Q: What surface of the target, the SapC protein from Pseudochrobactrum, does this minibinder cover?

A: It pairs with an exposed strand and covers the neighbouring hydrophobic side chains, a proline-rich loop and a stretch near the target's C-terminus. All structures and binding outcomes here are computed predictions, not measurements.

Q: The target sequence is: MQISYSSILQSPVSLCAENHKNYGLIQKKNQLSSLKNLYTPIALFEFIQVASHYPIFFMGEDDIFPVAITGIQPPPPPQSDAPVALYQPALRQLYPFALHKLPDQAAGVLLFDENSKQVIPSVNDSGALALFDTHGNPTDILQQIGTAAAQFYTGHMQAKKLAMVLKNAAILTPSQLEFKVVEDGVQKIYRFYMIDEQAYRRLPAHIVHNWHQRGWLDAAGLIILSHLHWYRHLKAAQFAEQV

The 73-residue starting binder is: MEVIAEYETPAGYLIRVLQAEEGGKRKRRIEQYRYNKETGEVDEDPVVVVEAEYDEDDEKGVSKYKYRVEVRR

The predicted pose of the binder on its target:
């Protein structure tokens, strides 16, 4: 079972000391372009933060997983330096890195985006942090990256378990999203699933009790409420909807 | 569609919410515009448009939305 990183990594390459001993990381604020990335796969540990900022959908059929709709942020106004402060999902914070875990392997392999401006082939002089020491061992920064990547992997697997629980309870319903970026003239149609709120409210009592004890009931509630964020740039209008 | 709310945000956006209701069904549209605080000029085109509407060919009810999202980079 693997995580698809195609929504984040453009040119993924396995990081290894043999080929990348002299590589370094420039720690600038991430200016990640997500033009083709309407959505970001998410981990269970971040659901509260994600649901506070983004609508949550599900993707896939047999291998279903949750995503946040992260690709509709407007550009900042010309005279303002303060976009709305939004939580950045863990997988976006990990850019340009991600963990690829091979089937039946105890350890994974760290990938990086070869096209990233943050990973450079020479550690010299530019304030870059070395990824490997002179012996080919990971440095402290690379160890921290590996730890964060492994935490996301585990959290995403837990989120996939929740997604399967929701699917098996028959409370997911198809939803369609037509997405267009005006400058490109390209329109894409995404087929998602979302929680059917009526089906959620009609869950049998023994399921409700079990899910409450596991924290799944709360997680499903967060996912339902996350769809208020279709209006996140319209916070005052949220009160108008209540009347 | 009727405008049911319109306001400026501190971040320099004008938000317009429109709604149409017909036979008990509701379609909602949200437009987000940039504006220049110094001149008071509002861009002619929104930078984000979100529409949500029910799928009228589906028997399953309110939770089955069709979304249309348009962004300007």
């Amino acid at each position: 079972m693997q995580i698809s990183y195609s929504s984040i990594l453009q040119s993924p390459v396995s990081l290894c000391a043999e080929n990348h001993k002299n590589y370094g990381l420039i720690q600038k604020k991430n200016q990640l372009s997500s033009l083709k990335n309407l959505y970001t796969p998410i981990a269970l540990f971040e659901f509260i933060q994600v649901a506070s900022h983004y609508p949550i959908f599900f993707m896939g059929e047999d291998d279903i997983f949750p995503v946040a709709i992260t690709g509709i942020q407007p550009p900042p106004p010309p005279q303002s330096d303060a976009p709305v402060a939004l939580y950045q999902p863990a997988l976006r914070q990990l850019y340009p890195f991600a963990l690829h875990k091979l089937p039946d392997q105890a350890a994974g392999v760290l990938l990086f985006d070869e096209n990233s401006k943050q990973v450079i082939p020479s550690v010299n002089d530019s304030g870059a942090l070395a990824l490997f020491d002179t012996h080919g061992n990971p440095t402290d920064i690379l160890q921290q990256i590996g730890t964060a990547a492994a935490q996301f992997y585990t959290g995403h697997m837990q989120a996939k378990k929740l997604a399967m629980v929701l699917k098996n309870a028959a409370i997911l319903t198809p939803s369609q999203l037509e997405f267009k970026v005006v400058e490109d003239g390209v329109q894409k149609i995404y087929r998602f699933y979302m929680i059917d709120e009526q089906a959620y409210r009609r869950l049998p009592a023994h399921i409700v009790h079990n899910w409450h004890q596991r924290g799944w009931l709360d997680a499903a509630g967060l996912i339902i409420l996350s769809h208020l964020h279709w209006y996140r740039h319209l916070k005052a209008a949220q009160f108008a909807e209540q009347v | 569609m009727e405008v049911i709310a319109e306001y400026e945000t501190p971040a320099g956006y004008l938000i317009r919410v429109l709604q149409a209701e017909e036979g008990g069904k509701r379609k909602r549209r949200i437009e987000q515009y940039r504006y220049n605080k110094e001149t008071g000029e509002v861009d002619e085109d929104p930078v984000v448009v979100v529409e949500a509407e029910y799928d009228e060919d589906d028997e399953k009810g309110v939770s089955k939305y069709k979304y249309r999202v348009e962004v300007r980079r």

What happens in the first round, with Tyr67Trp in the binder?

A: Tyr67, on binder strand 6, lies against target Phe57, Leu177 and Trp230, and its backbone pairs with Gln176 and Glu178. Predicted binding is essentially unchanged, so tyrosine stays. Tryptophan keeps those contacts, reaches target Met194 and hydrogen-bonds to Ser175. The site seems to accept either aromatic ring.

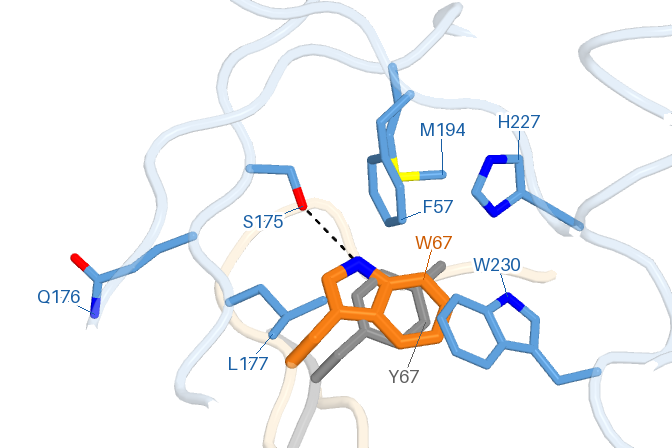
Tyr67Trp near target Phe57, Leu177, Met194 and Trp230, with the old side chain gray, the new one orange and target residues blue. Throughout, dashed lines are the polar contacts of just the one model drawn; the text counts only contacts that most of the models share.

Q: What about Glu38Met?

A: Glu38 sits in a binder loop with no lasting target contact. The edit is predicted to be harmless but brings no gain, and is dropped. Methionine rests against target Gln79, a contact that may be too peripheral to matter.

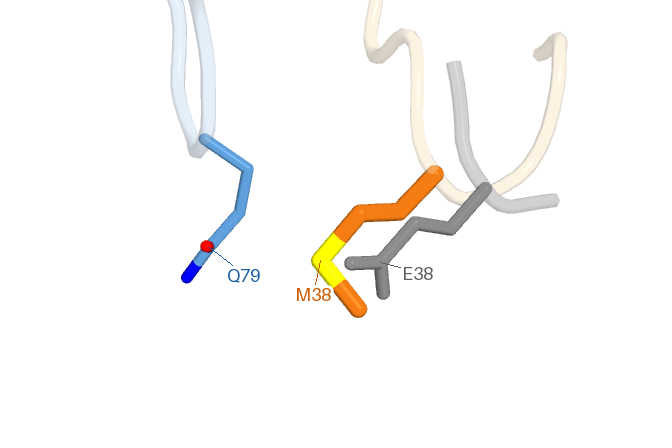
Glu38Met beside target Gln79.

Q: How does Tyr13Phe/Tyr67Glu/Arg68Lys fare?

A: Tyr13, on strand 2, touches target Pro74 and Pro77 and hydrogen-bonds to the Pro75 backbone. Binder Tyr67 covers the hydrophobic patch, and Arg68 forms a salt bridge with target Glu178. Predicted binding is greatly reduced, and no reliable complex emerges. Putting a charge against target Phe57, Leu177 and Trp230 is a plausible cause, though the three edits cannot be separated.

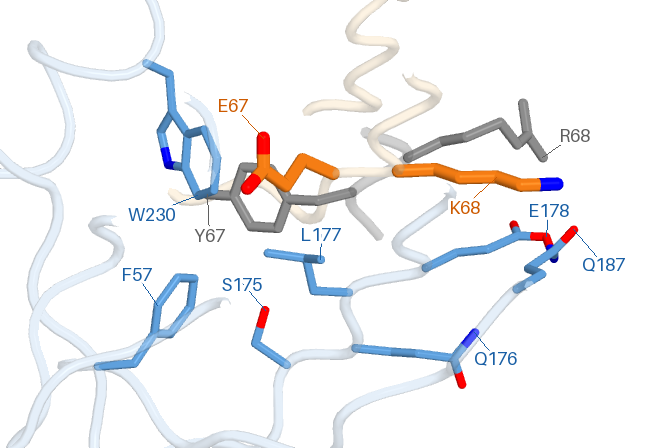
Tyr67Glu and Arg68Lys, overlaid on the earlier pose, near target Phe57, Leu177, Glu178 and Trp230.

Q: And Ala5Phe/Tyr35Asp/Ser63His?

A: Ala5, on strand 1, grazes target Ala237; Tyr35, on strand 3, has no steady partner; and loop residue Ser63 brushes target Thr173. This variant is a poorer predicted binder. Phe5 now leans on target Ala237 and His63 on target Pro174, Ser175 and Gln176, while Asp35 stays out of contact. These added contacts do not explain the loss.

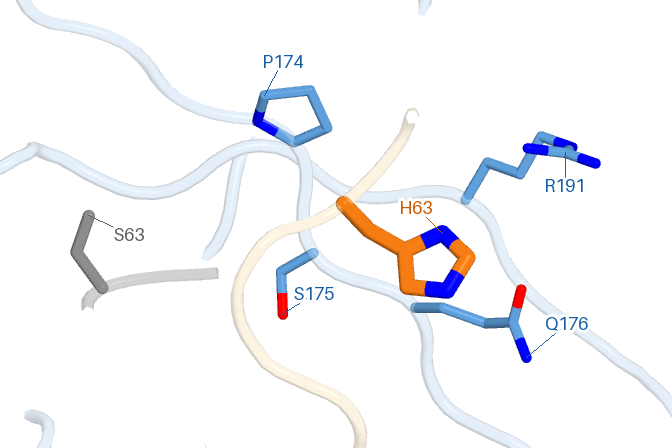
Ser63His near target Pro174, Ser175 and Gln176, with the old binder overlaid on the new pose.

Q: What does Glu38Ser/Ala52Val/Asp58Gly do?

A: Glu38 and Asp58 are in loops and Ala52 is on strand 5, none steadily touching the target. The modelled interaction gets stronger, making this the best design so far. Of the new residues, only Ser38 even skims the target, at Gln79. Elsewhere, binder Ile30, Gln32 and Val48 gain contacts with target Trp230, Leu234 and Ile72 respectively, while binder Val17 and Val71 lose some packing. The binder may settle differently, but no single edit can be credited.

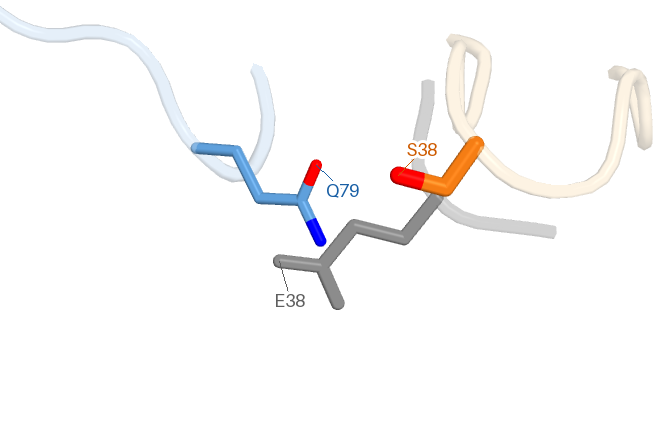
Glu38Ser beside target Gln79, with the old binder overlaid on the new pose.

Q: With those edits carried forward, what about Val71Phe?

A: Val71, on strand 6, touches target Phe179 and pairs with the backbone of Lys180 and Val182. The edit is predicted to destabilize the complex severely. Phenylalanine keeps those contacts and also reaches target Gln73 and Pro74. A bulky, rigid ring may crowd that loop, so more contact need not mean a better fit.

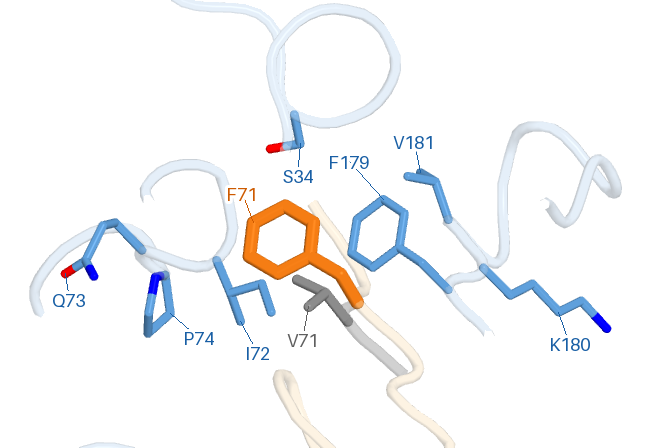
Val71Phe among target Ile72, Gln73, Pro74 and Phe179.

Q: What comes of Arg34Ile/Val48Leu/Val71Thr?

A: Arg34, on strand 3, hydrogen-bonds to the target's Pro76 backbone and lies along Pro77 and Pro78. Val48, on strand 5, meets target Ile72 and Pro74, and Val71 meets target Phe179. The modelled interaction gets much weaker, and the binder cannot be placed with confidence. Losing arginine's hydrogen bond, enlarging residue 48 or putting a hydroxyl in a nonpolar site could each contribute.

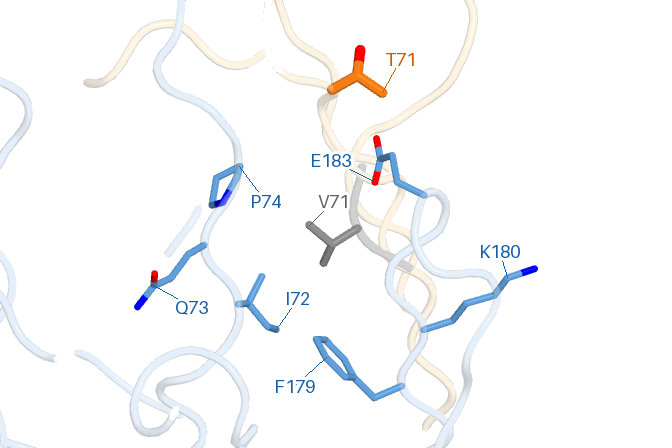
Val71Thr, overlaid on the earlier pose, near target Ile72, Pro74 and Phe179.

Q: And Arg28Val by itself?

A: Arg28, on strand 3, both lies against target Tyr231 and hydrogen-bonds to it. This edit is predicted to be very harmful, leaving no dependable bound arrangement. Valine is short and its side chain cannot hydrogen-bond, which suggests that arginine's reach and polar tip help anchor the binder here.

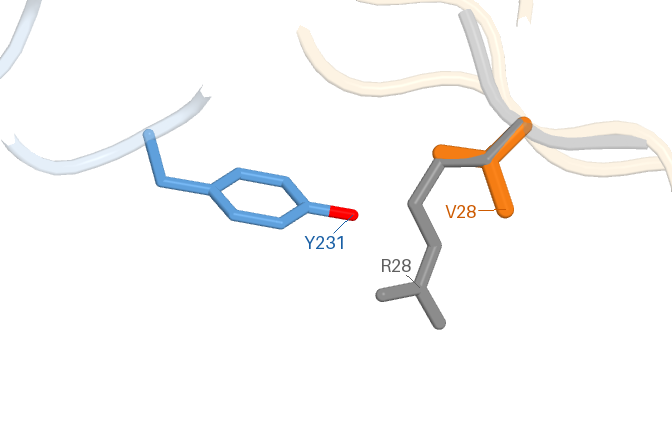
Arg28Val, overlaid on the earlier pose, beside target Tyr231.

Q: What happens with Lys64Glu?

A: Lys64, in the loop before strand 6, forms a salt bridge with target Asp196. Predicted binding is improved, and Glu64 joins the best design so far. It rests on target Pro174, and the backbones of binder Gly58 and Val62 gain hydrogen bonds to target Arg202 and Thr173 respectively. Binder Tyr7 gains one to the target's Tyr231 backbone. The loop probably reseats in a way that outweighs the lost salt bridge.

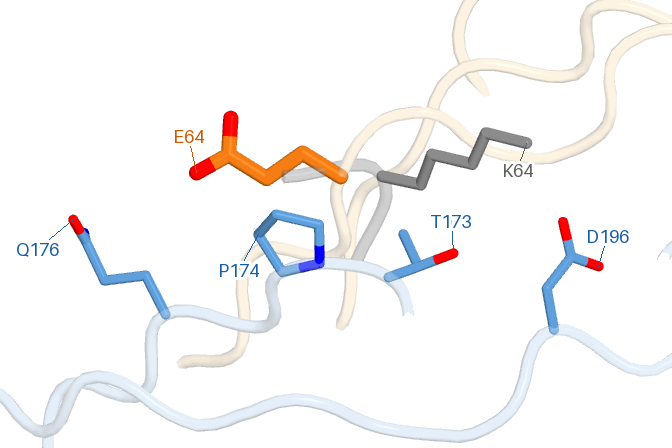
Lys64Glu near target Thr173, Pro174 and Asp196.

Q: How does Tyr7Phe compare with that design?

A: Tyr7, on strand 1, makes that hydrogen bond to the target's Tyr231 backbone. Predicted binding stays about the same, and tyrosine is retained. Phenylalanine lacks the hydroxyl and has no steady target contact, so the bond appears dispensable.

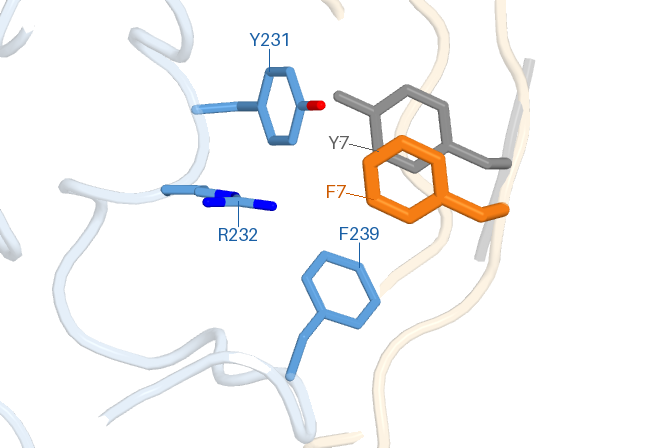
Tyr7Phe near target Tyr231, Arg232 and Phe239.

Q: What about Ala11Thr/Arg34Ile/Tyr67Met?

A: Loop residue Ala11 lightly touches target Pro77, Ser80 and Leu234. Arg34 holds the proline-rich loop, and Tyr67 covers target Phe57, Leu177, Met194 and Trp230. The result is a far poorer predicted binder, with no trustworthy placement. Losing the arginine or the aromatic ring could be responsible, but neither is isolated.

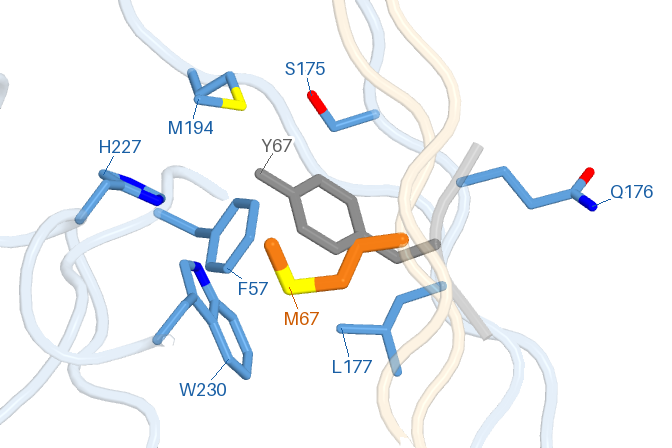
Tyr67Met, overlaid on the earlier pose, near target Phe57, Leu177, Met194 and Trp230.

Q: What does the round with Glu64Asp show?

A: Binder Glu64 sits against target Pro174. With aspartate, the modelled interaction gets far weaker. Shorter by one methylene, it only grazes target Thr173, and the hydrogen bond from binder Gly58 to target Arg202 disappears, among other shifts. Negative charge alone seems insufficient; glutamate's length probably helps position the loop.

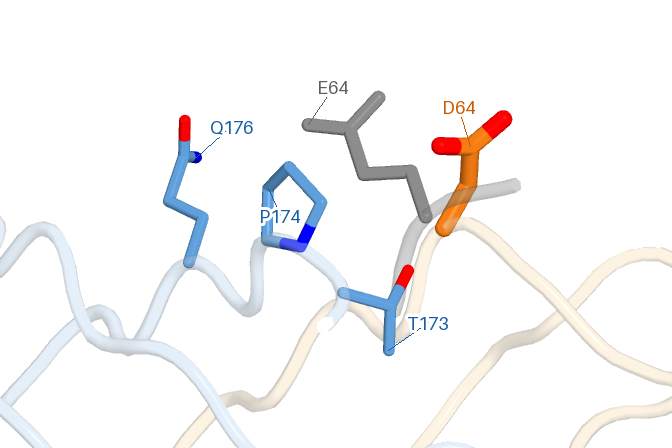
Glu64Asp near target Thr173, Pro174 and Gln176.

Q: And Pro10Asn/Lys66Gln/Val69Glu?

A: Loop residue Pro10 brushes target Leu234 and Gln238, and Lys66, on strand 6, brushes target Gln176. Binder Val69 nestles among target Ile72, Leu177, Phe179 and Trp230, pairing with the backbone of Glu178 and Lys180. Predicted binding is sharply reduced, and no convincing complex forms. Burying a carboxylate at position 69 is the likeliest cause, although the other edits may contribute.

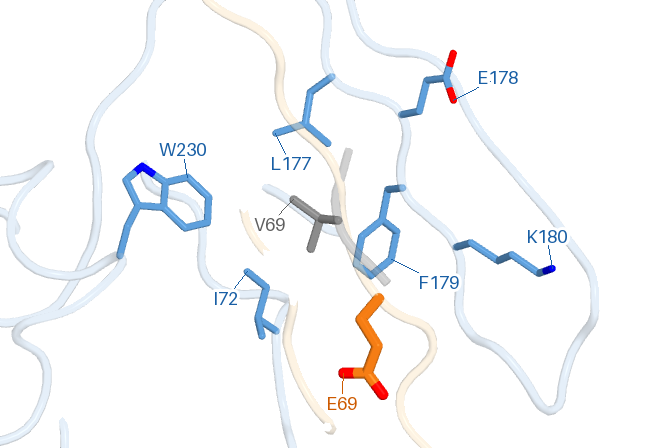
Val69Glu, overlaid on the earlier pose, among target Ile72, Leu177, Phe179 and Trp230.

Q: How does Tyr7Asp/Asn36His/Glu64Gln turn out?

A: Tyr7 bonds to the target's Tyr231 backbone, Asn36 on strand 3 just reaches target Pro78 and Gln79, and Glu64 touches target Pro174. Together the edits are predicted to destabilize the complex greatly, and the binder's position becomes uncertain. A new charge at 7 or a lost charge at 64 might matter, but their effects cannot be untangled from each other or from that of His36.

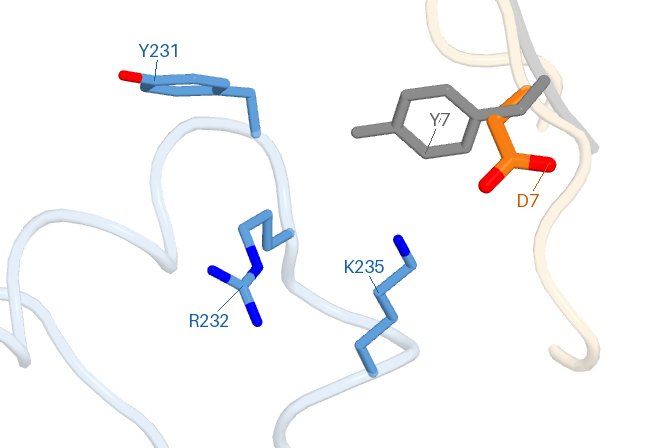
Tyr7Asp, overlaid on the earlier pose, near target Tyr231, Arg232 and Lys235.

Q: What about Thr9Ile/Arg34Lys/Glu70Lys?

A: Thr9, on strand 1, contacts target Leu234; Arg34 runs along target Pro76 to Pro78; and Glu70, on strand 6, contacts target Val182. The combination is predicted to be very harmful and yields no reliable structure of the complex. Lysine may be a poor substitute for arginine's flat, hydrogen-bonding tip, though the bulkier residue 9 or the charge reversal at 70 could also be responsible.

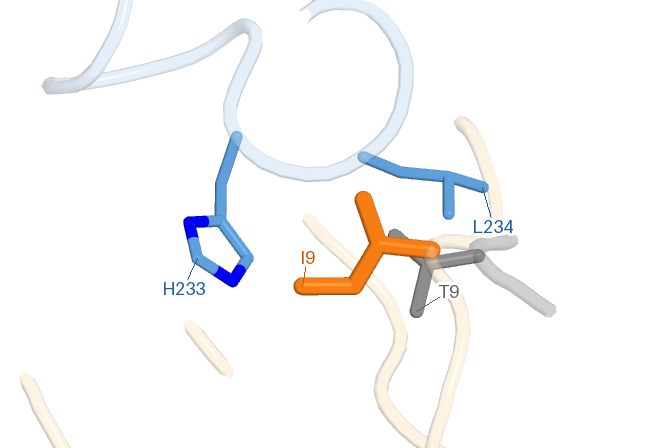
Thr9Ile, overlaid on the earlier pose, beside target His233 and Leu234.

Q: And Val71Leu?

A: Binder Val71 still touches target Phe179 and pairs with Lys180 and Val182. Predicted binding is about unchanged, so valine stays. Leucine preserves those contacts and adds target Pro74 and Val181. Being nonpolar but smaller and more flexible than phenylalanine, it probably fits without crowding.

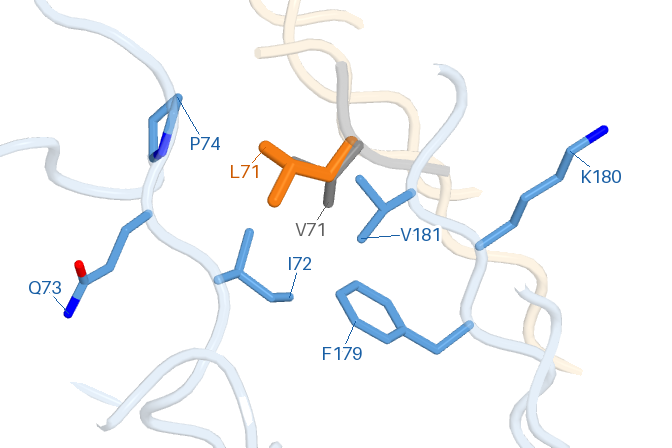
Val71Leu among target Pro74, Phe179 and Val181.

Q: Which design is best overall?

A: The one carrying Glu38Ser/Ala52Val/Asp58Gly/Lys64Glu, a far better predicted binder than the start, with a confidently modelled interface. Its sequence is: MEVIAEYETPAGYLIRVLQAEEGGKRKRRIEQYRYNKSTGEVDEDPVVVVEVEYDEDGEKGVSEYKYRVEVRR

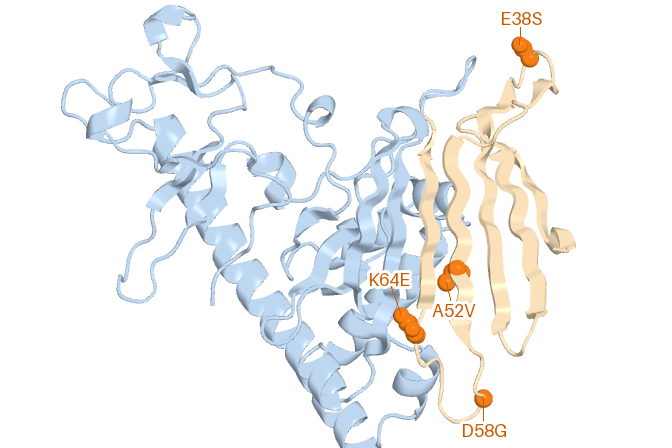
The whole final complex, with the target pale blue, the binder pale orange and side chains that differ from the start as orange spheres.

Q: So what does this target want from a binder?

A: The predictions favor a binder strand, residues 65 to 71, whose backbone pairs with target Pro174 through Val182. Along it, they favor an aromatic ring at 67 and valine at 69, covering the hydrophobic patch around target Leu177 and Trp230, plus valine or leucine at 71 against target Phe179. Just before that strand, glutamate at 64 is preferred to lysine or aspartate.

On the flanks, they favor binder Arg28 against target Tyr231. Binder Tyr13 and Arg34 along the proline-rich loop also look worth keeping, although that evidence, like the evidence for Val69, comes only from combined edits. Binder position 38 and the hydroxyl of Tyr7 are more forgiving.

The predictions argue against phenylalanine at 71, shortened side chains at 28 or 64 and, less certainly, acidic residues at 67 or 69. Extra contacts alone do not improve predicted binding; side chains need the size and polarity that suit their sites.